# Mutating a minibinder against a plasmid stabilization protein

The target is a plasmid stabilization protein from Phyllobacteriaceae.

Target sequence: MKKYFLQPAASARLEEIFLYTLDRFGPVQADEYLDGAFALFEDIAERRVAWQRIPSGFDVDGFFARYESHFVFWKLRSDNQVAIVAILHQRMDMARRLREAVGDR

Starting binder: RLRFNYRPFEAEYSNASGPEKQRVARRYAELAVRYLEAAGERELAAELSRRLEADAEAEDFLREFEEKLERR

Predicted complex (target, then binder):
Amino acid sequence: MKKYFLQPAASARLEEIFLYTLDRFGPVQADEYLDGAFALFEDIAERRVAWQRIPSGFDVDGFFARYESHFVFWKLRSDNQVAIVAILHQRMDMARRLREAVGDR
Amino acid sequence: RLRFNYRPFEAEYSNASGPEKQRVARRYAELAVRYLEAAGERELAAELSRRLEADAEAEDFLREFEEKLERR
Repeated sequence: MKKYFLQPAASARLEEIFLYTLDRFGPVQADEYLDGAFALFEDIAERRVAWQRIPSGFDVDGFFARYESHFVFWKLRSDNQVAIVAILHQRMDMARRLREAVGDR
Repeated sequence: RLRFNYRPFEAEYSNASGPEKQRVARRYAELAVRYLEAAGERELAAELSRRLEADAEAEDFLREFEEKLERR
């Protein structure tokens, strides 16, 4: 039974990060990034990490956590599945990017 | 040591239907080509890329490519 899923924006972003890591640091580092990301998604879904609320200034309802140089954003669906809605680099304009990711639902 | 993680492909493929299955498989085969190139597996990458351009079914190639990669 799958307790989480990635929304299209998050999945596309993960692919972009994988390819960037692959090109700059090589296949082992890219594989390790993916392994760690999916381990975090599992930890989120199983409540093994604290669910920190997205700051109110972002005008987005949901939760976030840091992973490497990125922030992972998620929300809890009505069917109790965790939806991974965005993965944004810590240096991005996160408020605008996050609103775009959730608005395209 | 050197492996391409299929985890995202398996979940997306099993949840896809009809034409979506082929698009998912093709997308991951394209990622596999990029991975093989970065890993120095030029002959395997060229073979997979050539078959993708010929509209071959990506599912068969993903199995073959994964087996050859695991043997390395």

All structures and outcomes here are computed predictions, not experimental measurements.

1. Binder R34, in helix 2, rests against target L19 and forms a salt bridge with target D23, while binder A39 grazes target P27. Does R34L/A39V weaken or strengthen association with the target? Prediction: Weakens it. The mutant cannot be placed reliably, so its contacts are unknown. Leucine cannot form the salt bridge, a plausible cost, but the bulkier valine may contribute. The starting binder remains the parent.

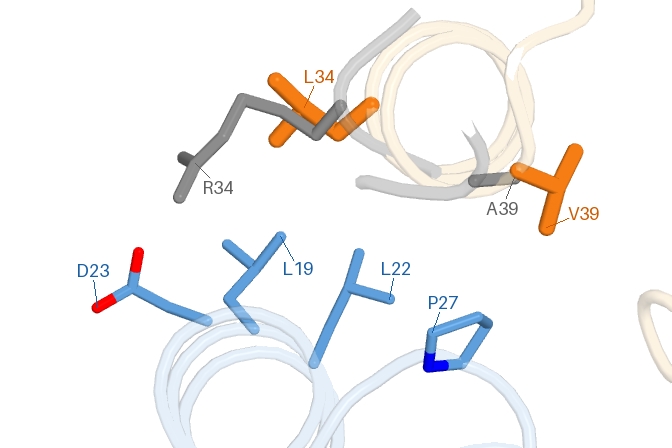
R34L/A39V near target L19, D23 and P27, with old side chains gray, new ones orange and target residues blue. Dashes in these pictures mark polar contacts in a single prediction; the discussion ignores those that don't recur across predictions.

2. In helix 1, binder P8 touches target F38, and binder A11 has no lasting contact. Weaker or stronger: the binder with P8L/A11I? Prediction: Stronger. L8 lies against target S11, L14, E15 and F38, and I11 reaches target L6 and F38. Together, the larger nonpolar side chains probably bury more of this largely hydrophobic patch. This mutant becomes the parent.

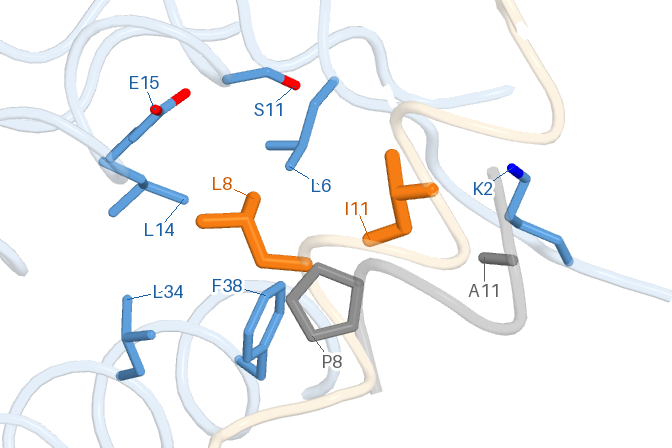
P8L/A11I with target L6, S11, L14, E15 and F38.

3. Binder E12 touches target S11 and sits near the like-charged target E15. Binder Y35, in helix 2, contacts target F18, L22, P27 and D31, hydrogen bonding to the last. Is E12N/Y35V likely to strengthen binding? Prediction: No, it probably weakens it. The bound arrangement is uncertain, but losing the broad aromatic ring may outweigh any relief of charge repulsion.

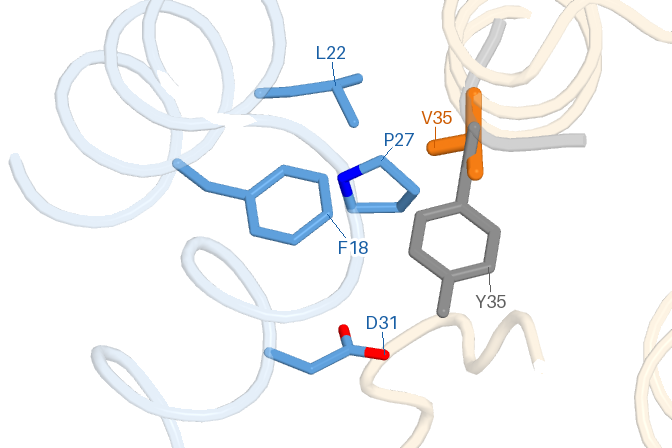
Y35V with target F18, L22, P27 and D31.

4. Binder N5, in the opening loop, touches target L34 and hydrogen bonds to target D35. Binder R7, in helix 1, leans on target F38. If N5Y/R7N were built, would it beat the parent at binding? Prediction: Probably not; it would fall far short. No dependable complex emerges. Tyrosine might crowd the loop, and asparagine lacks arginine's reach.

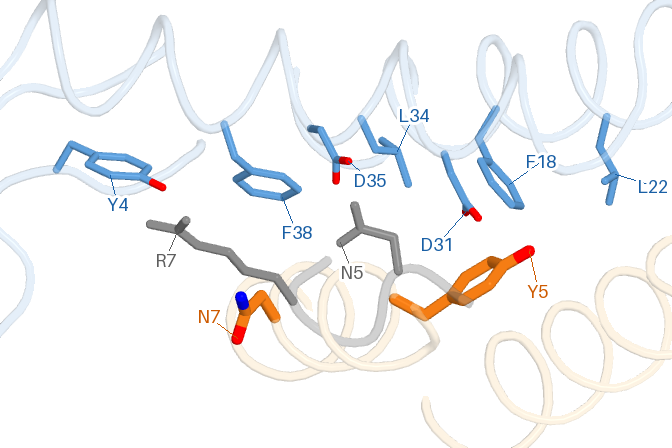
N5Y/R7N with target Y4, L34, D35 and F38.

5. Binder N15, in helix 1, only brushes target L6, while binder Y35 still covers target F18, L22, P27 and D31. How would you characterise the effect of N15F/Y35I? Prediction: Strongly unfavourable; binding suffers. The new contacts are unresolved. As with valine, a branched side chain may replace the ring poorly, though neither mutant isolates position 35.

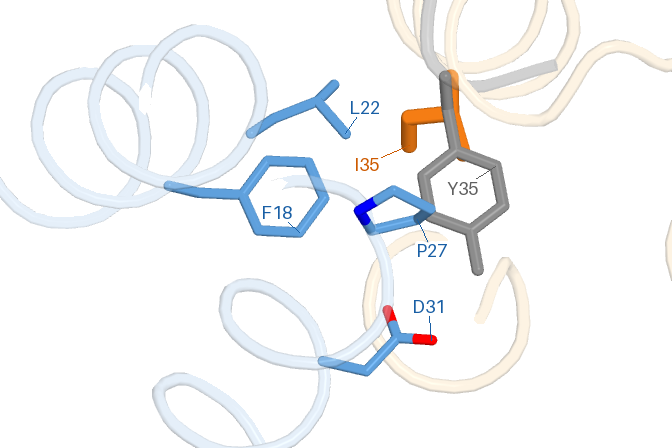
Y35I with target F18, L22, P27 and D31.

6. Binder N5 meets target L34 and D35, and binder I11 meets target L6 and F38. How would you describe the impact of N5G/I11A on binding? Prediction: Negative, most likely. The model settles on no clear placement. Losing isoleucine's nonpolar surface, asparagine's hydrogen bond, or both could be responsible.

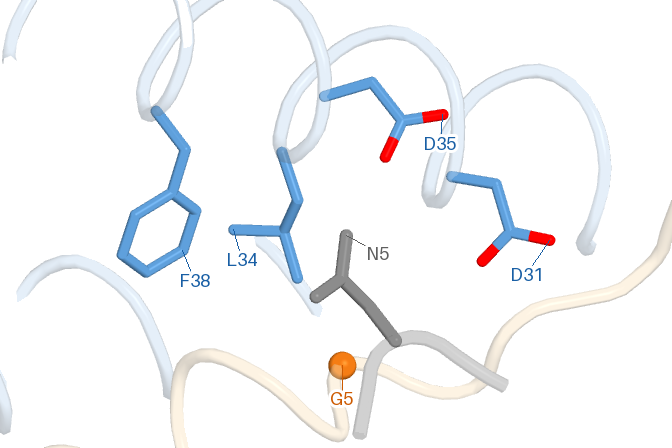
N5G with target D31, L34 and D35.

7. Binder R3, in the loop, makes a backbone hydrogen bond to target D31 and a salt bridge with target D35. Binder I11 sits against target L6 and F38. Does R3A/I11R weaken or strengthen association? Prediction: Weakens it greatly. There is no trustworthy structure to inspect, but removing a salt bridge while bringing a charge to a hydrophobic patch could cost twice.

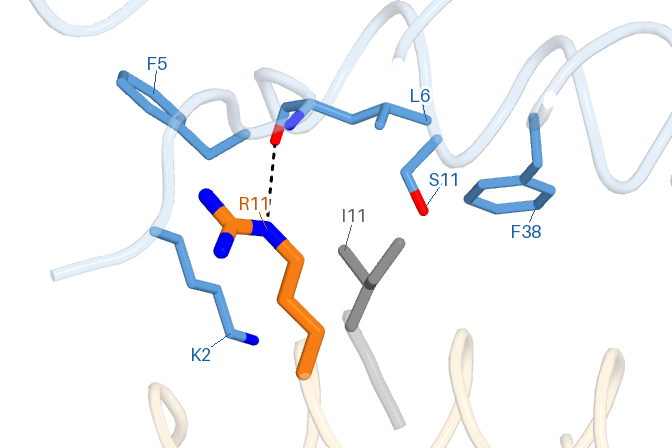
I11R with target K2, L6 and F38.

8. The parent still has R3, bonded to target D31 and D35. Weaker or stronger: the binder with R3K? Prediction: Neither. Lysine keeps both the backbone hydrogen bond and the salt bridge, suggesting that either positive side chain serves. The mutation is not carried forward.

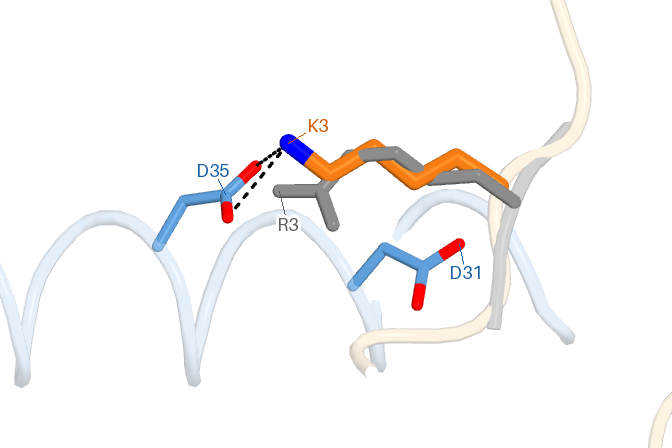
R3K with target D31 and D35.

9. Binder Y28, in helix 2, scarcely reaches target E15. Is Y28W likely to strengthen binding? Prediction: Yes, likely. W28 lies against target E15, while binder L31 trades its contact with that residue for target F18. The larger ring probably fills space that tyrosine leaves open. The parent now carries W28.

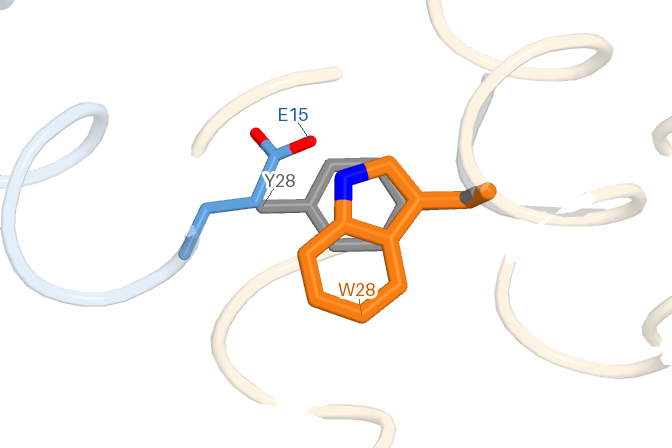
Y28W with target E15.

10. Binder L31, a turn further along helix 2, touches target F18 and L19. If L31I were built, would it beat the parent at binding? Prediction: Most likely, yes. I31 holds both contacts and adds target E15. The two side chains are equal in size, so the gain probably comes from shape. This mutant becomes the parent.

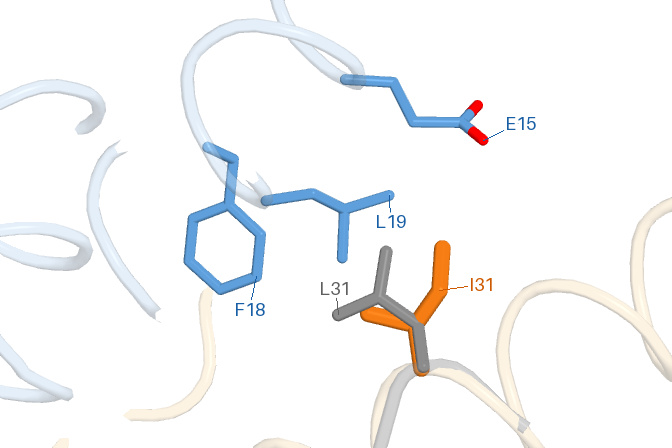
L31I with target E15, F18 and L19.

11. Binder I31 now nestles among target E15, F18 and L19. How would you characterise the effect of I31W? Prediction: Strongly unfavourable; binding suffers. W31 retains only target L19. Tryptophan is probably too large to sit where isoleucine does, so the parent keeps I31.

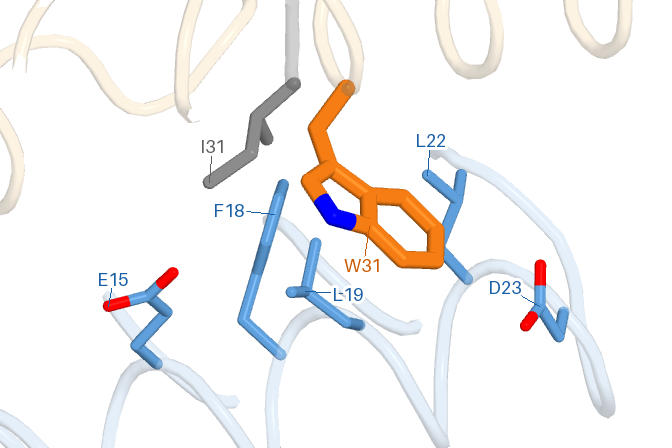
I31W with target E15, F18, L19 and L22.

12. Binder A38, in helix 2, touches target L22. How would you describe the impact of A38K on binding? Prediction: Negligible, most likely. K38 keeps that contact, reaches target D23 and hydrogen bonds to its backbone. The contacts do not explain why these additions bring no benefit. The parent keeps alanine.

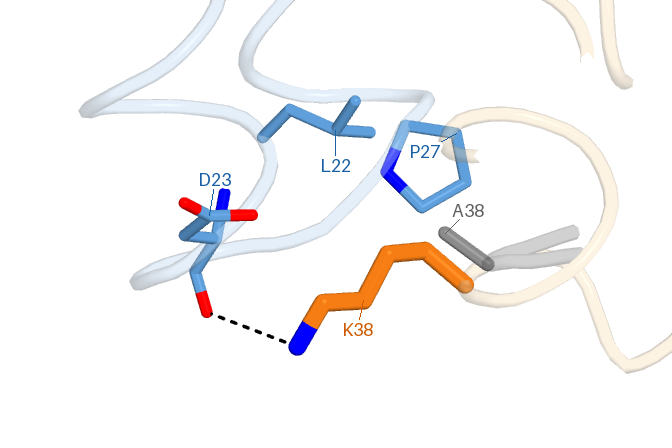
A38K with target L22, D23 and P27.

13. Binder N5 touches target L34 and hydrogen bonds to target D35. Binder Y35 lies across target F18, L22 and P27 and hydrogen bonds to target D31. Does N5G/Y35F weaken or strengthen association? Prediction: Strengthens it. F35 keeps the ring's contacts without the hydrogen bond, and target D31 now bonds to the backbone of binder F4 and G5. Binder L2 shifts from target P27 to V28, and binder F4 leaves target F18. Removing the hydroxyl may free the aspartate while glycine lets the loop wrap around it, although neither mutation is tested alone. Both enter the parent.

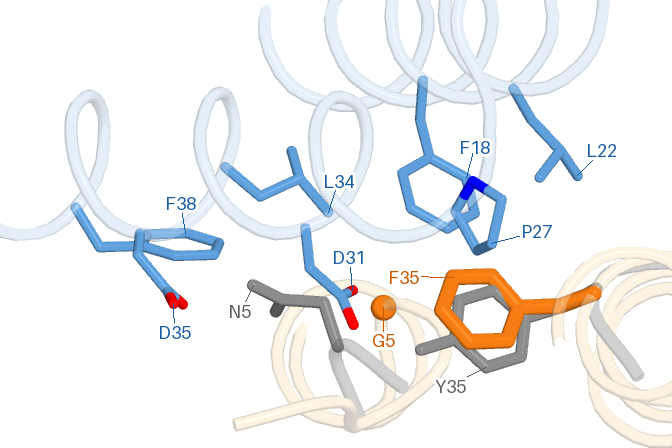
N5G/Y35F with target F18, L22, P27, D31 and D35.

14. Binder E12 remains close to the like charge of target E15, and binder I31 contacts target E15, F18 and L19. Weaker or stronger: the binder with E12A/I31V? Prediction: Weaker. A12 makes no persistent contact, V31 reaches only target L19, and binder F4 and G5 lose their bonds to target D31. Valine may be too small for the site, but E12A could share the blame.

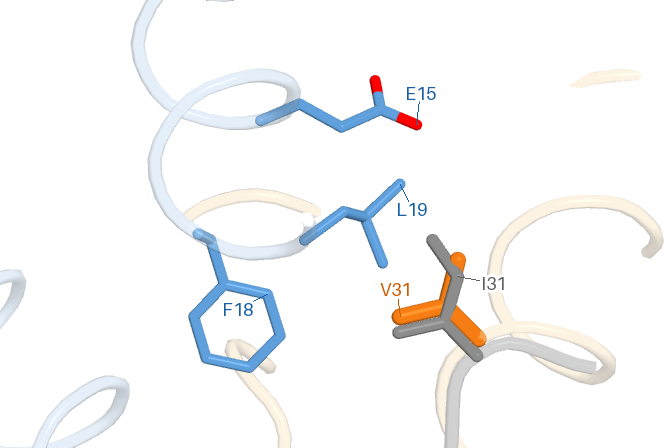
I31V with target E15, F18 and L19.

15. In the loop, binder L2 rests on target V28 and D31, and the backbone of binder G5 bonds to that aspartate. Is L2P/G5R likely to strengthen binding? Prediction: No, it probably weakens it greatly. P2 touches target P27 and V28, while R5 touches target L34 and forms salt bridges with target D31 and D35. However, binder F4 loses its backbone bond to target D31, and binder W28 and F35 lose contact with target F18 and D31, respectively. The new salt bridges apparently cannot make up for a disturbed fit.

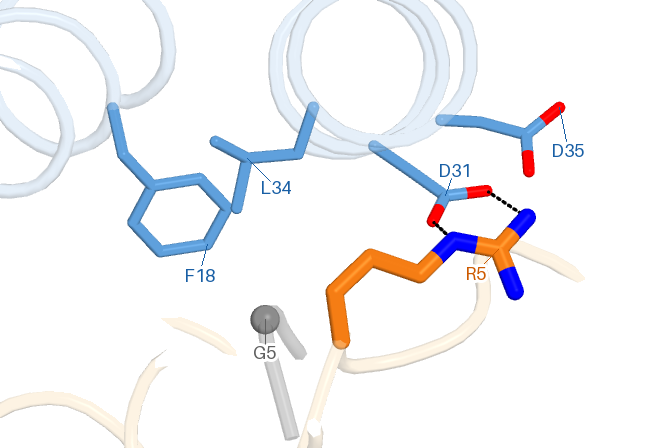
G5R with target F18, D31, L34 and D35.

16. Binder S14, in helix 1, has no consistent contact with the target. If S14L were built, would it beat the parent at binding? Prediction: Probably not; they would be even. Leucine finds no steady partner either, although binder E12 regains contact with target S11. Added nonpolar surface probably does little with nothing to cover. The parent keeps serine.

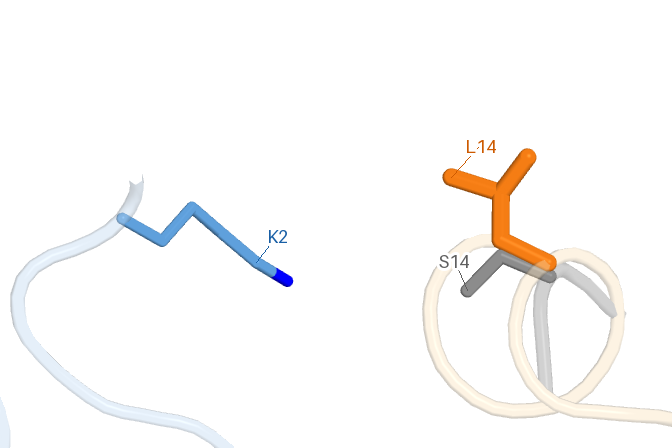
S14L with target K2.

The best design overall carries N5G/P8L/A11I/Y28W/L31I/Y35F. It is predicted to bind far better than the starting binder, with a confidently modelled interface.

Final binder: RLRFGYRLFEIEYSNASGPEKQRVARRWAEIAVRFLEAAGERELAAELSRRLEADAEAEDFLREFEEKLERR

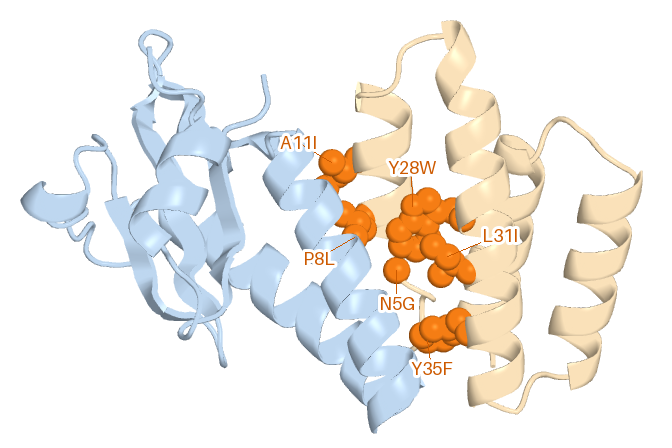
The whole final complex, with the target pale blue, the binder pale orange and side chains that differ from the start as orange spheres.

The predictions favor a binder that covers the target's hydrophobic surface with closely fitting side chains. In helix 1, this means L8 and I11, introduced together, around target F38. Beside them, binder R7 also touches that ring, hydrogen bonds to target Y4 and pairs with target E42. In helix 2, it means tryptophan at 28 against target E15 and F18, isoleucine at 31 against target E15, F18 and L19, and an aromatic ring at 35 over target F18, L22 and P27. Binder R27 adds a salt bridge to target E15. In the loop, the favored arrangement has the backbone of binder residues 3 to 5 bonding to target D31, as seen when G5 accompanies F35.

The predictions argue against tryptophan at binder position 31. With less certainty, because these mutations come in pairs, they also discourage valine at 31, valine or isoleucine at 35, alanine or arginine at 11, bulky residues at 5, and removing the positive charge at 3, 7 or 34.